# Substitutions in a minibinder against a NIPSNAP domain protein

The binder covered a largely hydrophobic surface formed by strands, a neighbouring helix and flanking loops on a NIPSNAP domain-containing protein from a Verrucomicrobiota bacterium.

Target sequence: MKTHNRRCYLLLAAVAFNALTATQVSPGEQEIRLDRPEKKGEPMNSPTASEKVIEILTLDIKPGMRDEFHTRYMTKSVPLLKKWNFNLVAYGPSLHDANSYYVIRAFKSLEDRQVSEDAFYGSDDWKQGPRDTILELVDHFAYAVVSAEMWKKVAESGL

Starting 64-residue binder: MTKFEKAEERIFKLLEEYAEKHGDEDYAKELYAIAIALLMRVRDEEELEEFMEKFEEFLKKAFK

Predicted structure:
Amino acid sequence: MKTHNRRCYLLLAAVAFNALTATQVSPGEQEIRLDRPEKKGEPMNSPTASEKVIEILTLDIKPGMRDEFHTRYMTKSVPLLKKWNFNLVAYGPSLHDANSYYVIRAFKSLEDRQVSEDAFYGSDDWKQGPRDTILELVDHFAYAVVSAEMWKKVAESGL
Amino acid sequence: MTKFEKAEERIFKLLEEYAEKHGDEDYAKELYAIAIALLMRVRDEEELEEFMEKFEEFLKKAFK
Repeated sequence: MKTHNRRCYLLLAAVAFNALTATQVSPGEQEIRLDRPEKKGEPMNSPTASEKVIEILTLDIKPGMRDEFHTRYMTKSVPLLKKWNFNLVAYGPSLHDANSYYVIRAFKSLEDRQVSEDAFYGSDDWKQGPRDTILELVDHFAYAVVSAEMWKKVAESGL
Repeated sequence: MTKFEKAEERIFKLLEEYAEKHGDEDYAKELYAIAIALLMRVRDEEELEEFMEKFEEFLKKAFK
């Protein structure tokens, strides 16, 4: 019962990444309110009312390349994804290991996700733009799709 | 094993126990994916302890 449940749903829902920790702690003192957010994380967007599903994508970046990946993602992928009307809920490096990177996106439905991703990743914008420079830094990736209702309940409850 | 790795393992165990006890595997899978994504944004040991305390409290309220 134990190992079966683990293989059945956690491997499919979670990424088969080995998180290796190499975190940096922000010194941050005082605050308060104005220059930077009180929370150390950077929440991005919320799903809109019409967006019913959330894709949680995790990537295992080649050793030593995650800062470069993050720069390329921010400067090349993000503007293009926004041009294509993707709702990037959050993205960034894992703050407790050296190689993991996450991308969280919202879609109207499973079908909308499929259509949107097929259109974007099949486009010349992607193929002639960042595709090769992004993919060459990635060793492995995995994803899970969850309901936006659950995401809001958990993520917006202050966890 | 780092504190973050222990936290991942703890989250997995808590949700495995929930899925077994309540038979709601889909909910547990969704919650696990979300919890891990949120954990990846936690910045230090103080935030980690706060996160785990809130997560366990959330589970108590959500399930009993």

The binder's second helix lay across the target's strands and helix, reaching the target loop from S94 to H96. Its first helix met that loop, and its third rested against target K153, V154 and L159.

All structures and binding effects were computed rather than measured. Each variant was built from and compared with the working design, the best sequence up to that point.

## Variant 1: L to H at position 39

In a word, the prediction was worse. Binder L39, in the second helix, had only grazed target H96, whereas histidine packed against it, and binder L38 gained contact with target M44. These added contacts did not explain the decline, and leucine stayed.

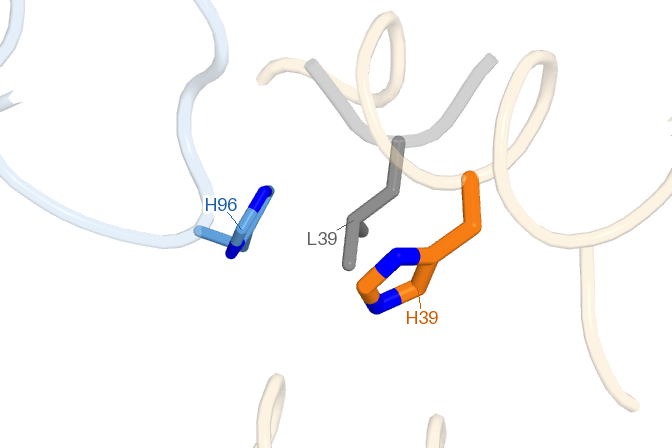
L to H at position 39 beside target H96, with the old side chain gray, the new one orange and the target blue. Throughout, dashed lines are the polar contacts of just the one model drawn; only those that persist from model to model count as bonds in the text.

## Variant 2: L to M at position 38, L to I at position 39

This variant was expected to bind about as tightly as the working design. Binder M38 met target A155 as leucine had, while I39 found no steady partner. The pose shifted, exchanging some contacts elsewhere, and neither substitution was kept.

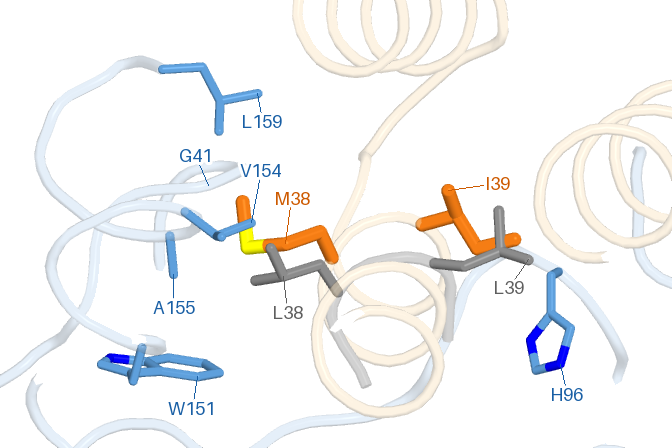
L to M at position 38 and L to I at position 39, with target H96, W151 and A155.

## Variant 3: R to N at position 41, K to E at position 60

Predicted binding was far weaker. Binder R41, late in the second helix, had packed against and hydrogen-bonded to target Y102, while K60 in the third helix had no lasting contact. Asparagine may have been too short to replace arginine, but the variant could not be placed reliably and neither substitution was tested alone. Both were dropped.

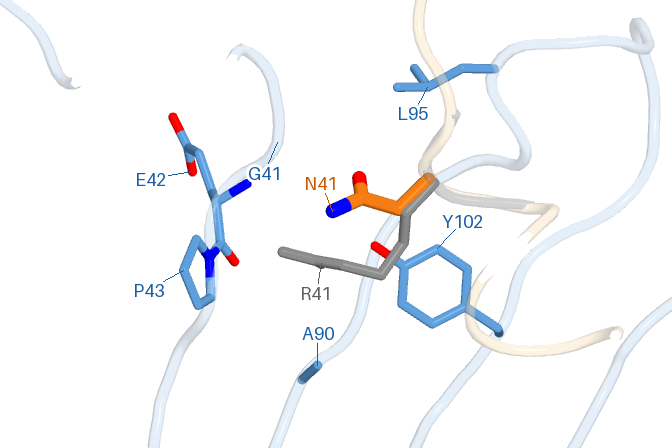
R to N at position 41, overlaid on the earlier pose, with target L95 and Y102.

## Variant 4: E to D at position 20, Y to E at position 32

The computed effect on binding was flat. Binder position 20, in the first helix, had no steady target contact before or after. In the second helix, E32 touched target L10 where tyrosine had lacked a regular partner. The working design was unchanged.

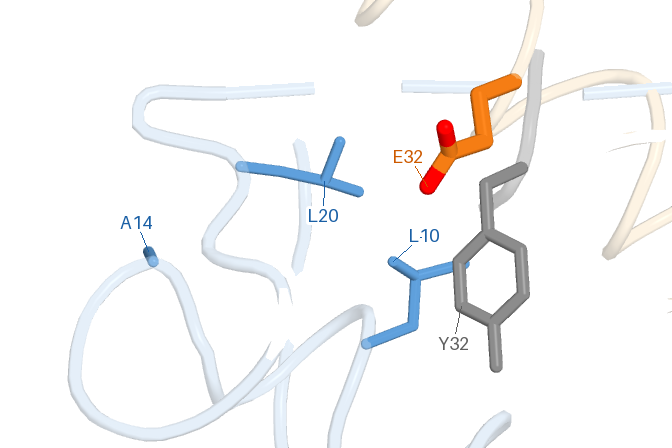
Y to E at position 32, with target L10, A14 and L20.

## Variant 5: F to D at position 4, L to M at position 31

In short, the prediction was far worse. Binder F4, in the first helix, had rested on target H96, but aspartate only skimmed that loop. Binder M31 kept target V154 and added M150. Trading an aromatic ring for a small charged group was a plausible cause, though not isolated, and the pair was discarded.

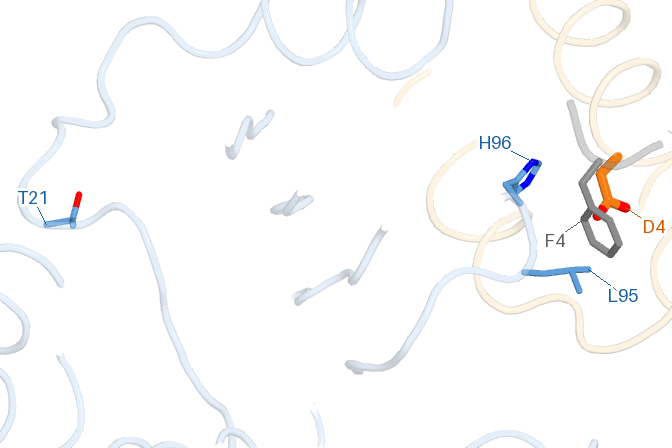
F to D at position 4, with target L95 and H96.

## Variant 6: A to M at position 33, L to I at position 38

Much weaker binding was expected of this variant. Binder A33 had brushed the target's strands, and methionine settled against target A144. Binder I38 kept target A155 and added V154. Crowding or isoleucine's branched shape may have cost something, but the contacts alone gave no explanation. Neither substitution was retained.

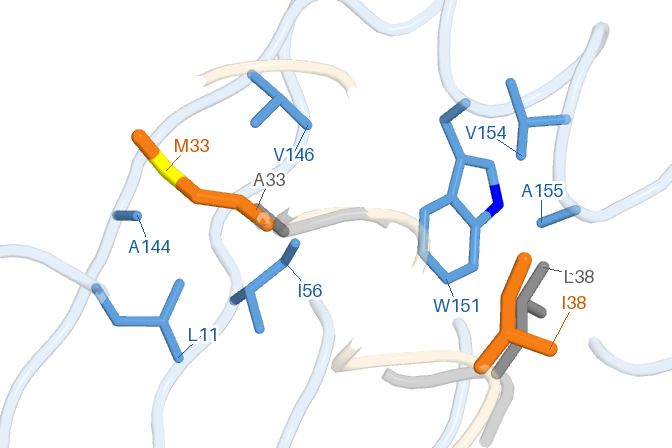
A to M at position 33 and L to I at position 38, with target A144, V154 and A155.

## Variant 7: M to L at position 40, R to G at position 41

Modelled binding fell sharply, and no dependable pose emerged. Binder M40 had nestled against target T58, S94 and Y102, with R41 also engaging Y102. Altering both may have undone this patch, particularly as glycine lacks a side chain and tends to loosen helices. The original residues stayed.

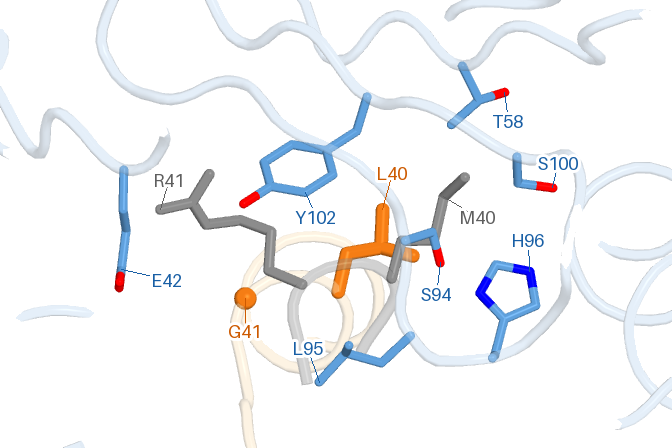
M to L at position 40 and R to G at position 41, with target T58, S94 and Y102.

## Variant 8: E to H at position 30

The computed effect on binding was negative. Binder E30, in the second helix, had hydrogen-bonded to the side chain and backbone of target S147. Histidine preserved packing against target V146 and M150 but bonded to the backbone of target N45 instead. The pose shifted, and binder R41 lost its hydrogen bond to target Y102. This wider rearrangement may have carried the cost, and glutamate stayed.

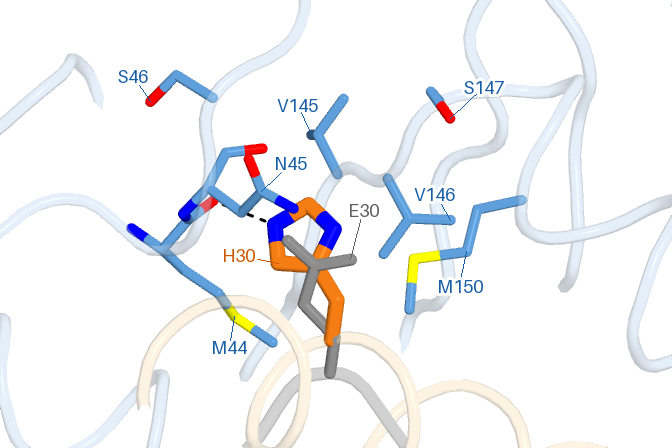
E to H at position 30, with target N45, V146, S147 and M150.

## Variant 9: L to M at position 38, A to V at position 62

In a word, the prediction was better. Binder L38 had contacted target A155, while methionine also reached W151, V154 and L159. Its flexible chain plausibly suited this hydrophobic patch, although it had not spread this way in variant 2. Binder position 62, in the third helix, made no steady contact either way, but an indirect contribution remained possible. Both substitutions entered the working design.

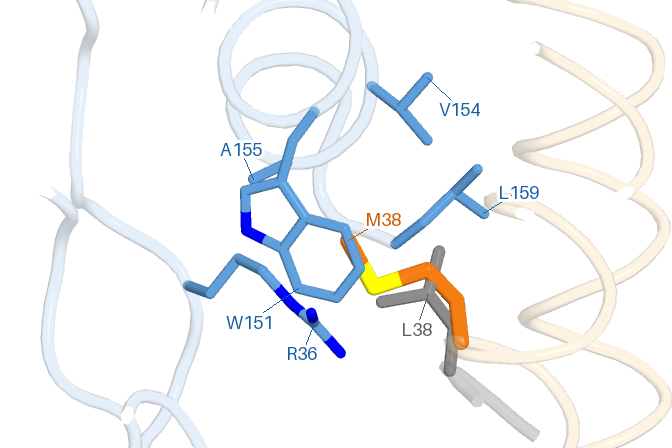
L to M at position 38, with target W151, V154, A155 and L159.

## Variant 10: E to K at position 30

This variant was expected to bind about as tightly as the new working design. Lysine gave up the hydrogen bonds to target S147 but still lay against V146 and M150. Tolerance of the charge reversal suggested that those bonds were dispensable, or offset as binder M40 regained a backbone hydrogen bond with target L95. Glutamate was retained.

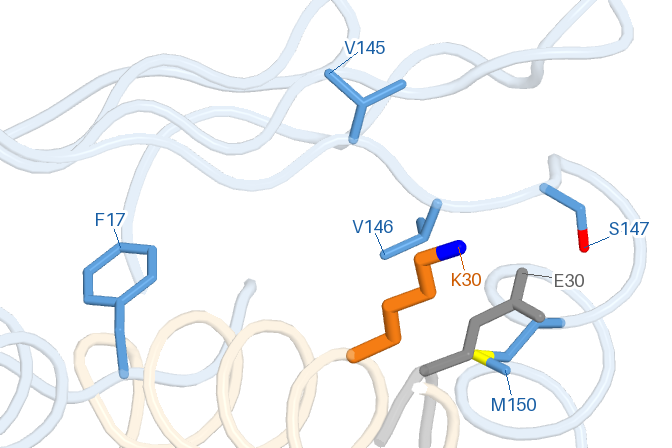
E to K at position 30, with target V146, S147 and M150.

## Variant 11: A to V at position 37

Predicted binding was tighter. Binder A37, in the second helix, had touched target I56 and W151. Valine kept both and reached Y102 and I104 on the target's strands, probably filling spare hydrophobic space. The pose shifted, and binder L39 gained a backbone hydrogen bond to target H96. This substitution, made alone, earned the credit and was carried forward.

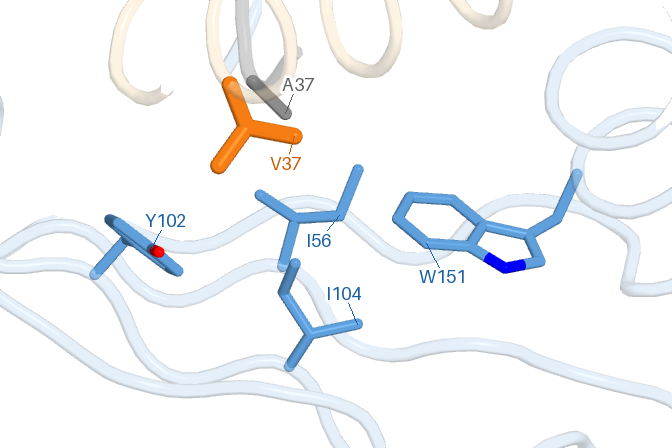
A to V at position 37, with target I56, Y102, I104 and W151.

## Variant 12: R to Q at position 43, F to V at position 55

Put briefly, the prediction was far worse. Binder R43, in a loop, had leaned on target K40 and L95, whereas glutamine hardly reached L95. In the third helix, V55 still met target L159, though with less bulk than phenylalanine. Lost loop contact or poorer support within the binder could have been responsible. Both substitutions were dropped.

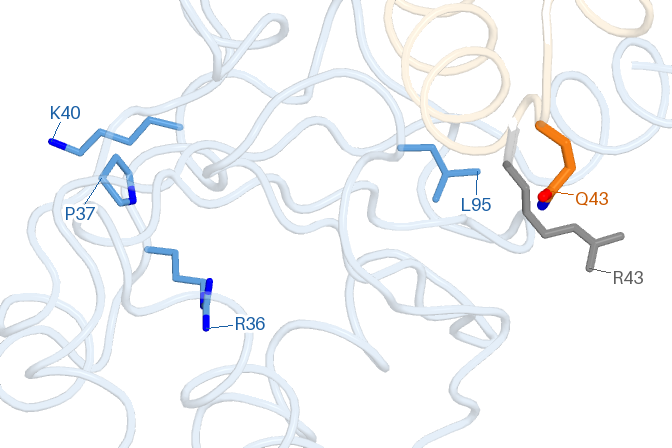
R to Q at position 43, with target K40 and L95.

## Variant 13: Y to K at position 27, R to G at position 41

Expected binding was about level with the working design. Binder K27, early in the second helix, met target M150 as tyrosine had. Binder G41 lost arginine's hydrogen bonds to target E42 and Y102, but also removed a positive charge near target K40. That relief, or a benefit from K27, may have balanced the loss. The pair was not adopted.

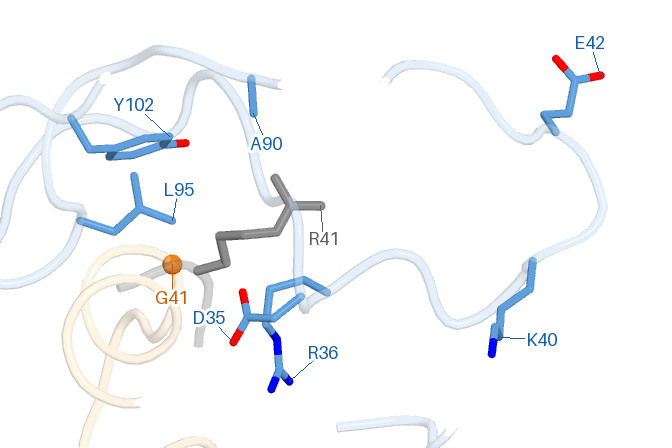
R to G at position 41, with target K40, E42 and Y102.

## Variant 14: F to K at position 12, Y to K at position 27

The computed effect on binding was positive. Binder position 12, in the first helix, had no steady target contact with either residue, and K27 maintained the contact with target M150. As the pose shifted, binder V62 reached M150 and binder E30 recovered a hydrogen bond to target S147. Both gains had also appeared in variant 13, suggesting a role for K27, although neither lysine was tested alone. Both were carried forward.

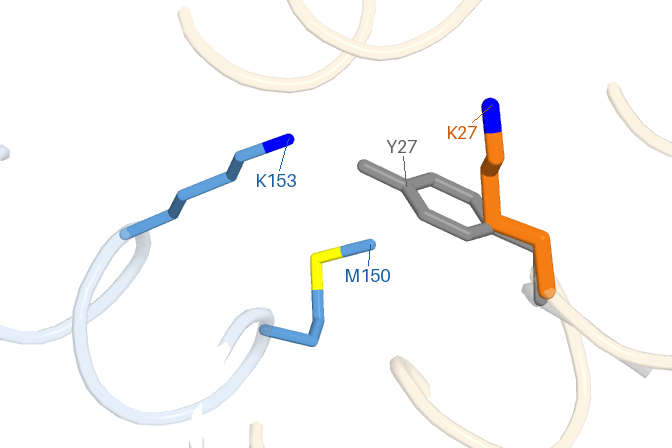
Y to K at position 27, with target M150 and K153.

## Variant 15: E to I at position 8, M to H at position 40

In a word, the prediction was neutral. Binder position 8, in the first helix, remained without a steady partner. Binder H40 lost target T58 but kept S94, Y102 and the backbone bond with L95, and added a hydrogen bond to S94. That polar contact may have compensated for the lost packing. The working design stood.

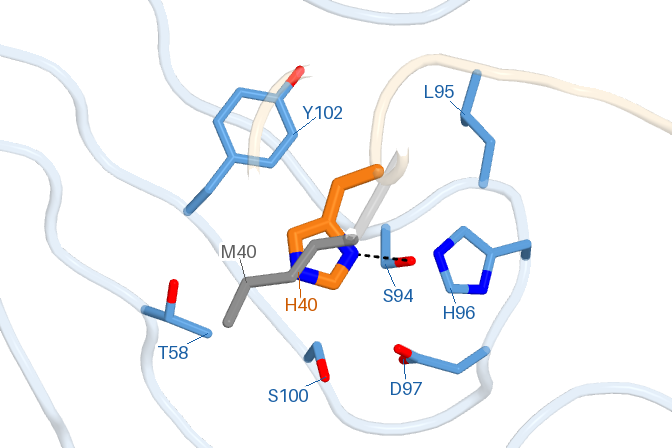
M to H at position 40, with target T58, S94, L95 and Y102.

## Variant 16: E to Y at position 30, Y to V at position 32

This variant was expected to bind far more weakly. Binder Y30 kept target V146 and M150 but lost the hydrogen bonds to S147, while binder position 32 moved from target L11 to L12. Lysine had shed the same bonds harmlessly, so ring bulk at position 30 or the valine seemed likelier causes. Neither substitution was kept.

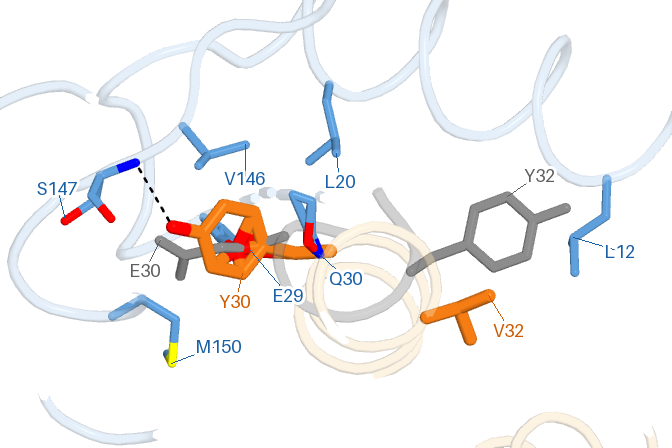
E to Y at position 30 and Y to V at position 32, with target L12, S147 and M150.

## The final design and what the target wants

Variant 14 was the overall best, with far better predicted binding than the start. It carried F to K at position 12, Y to K at position 27, A to V at position 37, L to M at position 38 and A to V at position 62.

Final sequence: MTKFEKAEERIKKLLEEYAEKHGDEDKAKELYAIAIVMLMRVRDEEELEEFMEKFEEFLKKVFK

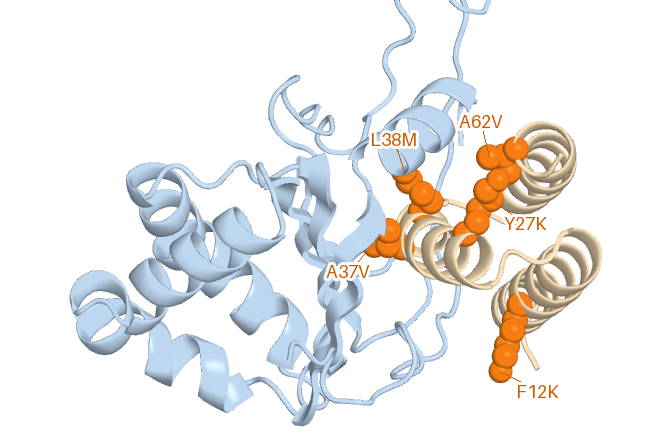
The final complex, with the target pale blue, the binder pale orange and side chains that differ from the start as orange spheres.

The predictions favored a hydrophobic face on the binder's second helix, with I34 and a flexible M38 against target W151 and V154, and a compact V37 among target I56, Y102, I104 and W151. Valine at position 37 had the clearest support, since M38 with V62, and K12 with K27, helped as pairs.

Around that core, the favored design kept aromatic F4 against target H96, R43 against target L95, and F51, F55 and F58 along the target's terminal helix and tail. Binder position 30 accepted a flexible glutamate or lysine, and position 40 accepted methionine or, in a paired change, histidine. Binder R41 engaged target Y102, and its removal was tolerated only in a later design alongside K27.

The predictions argued against rings at binder position 30 and histidine at 39. With less certainty, because the changes came in pairs, they also disfavored shrinking binder F4, R43 or F55, enlarging A33, and placing valine at 32, isoleucine at 38 or leucine at 40.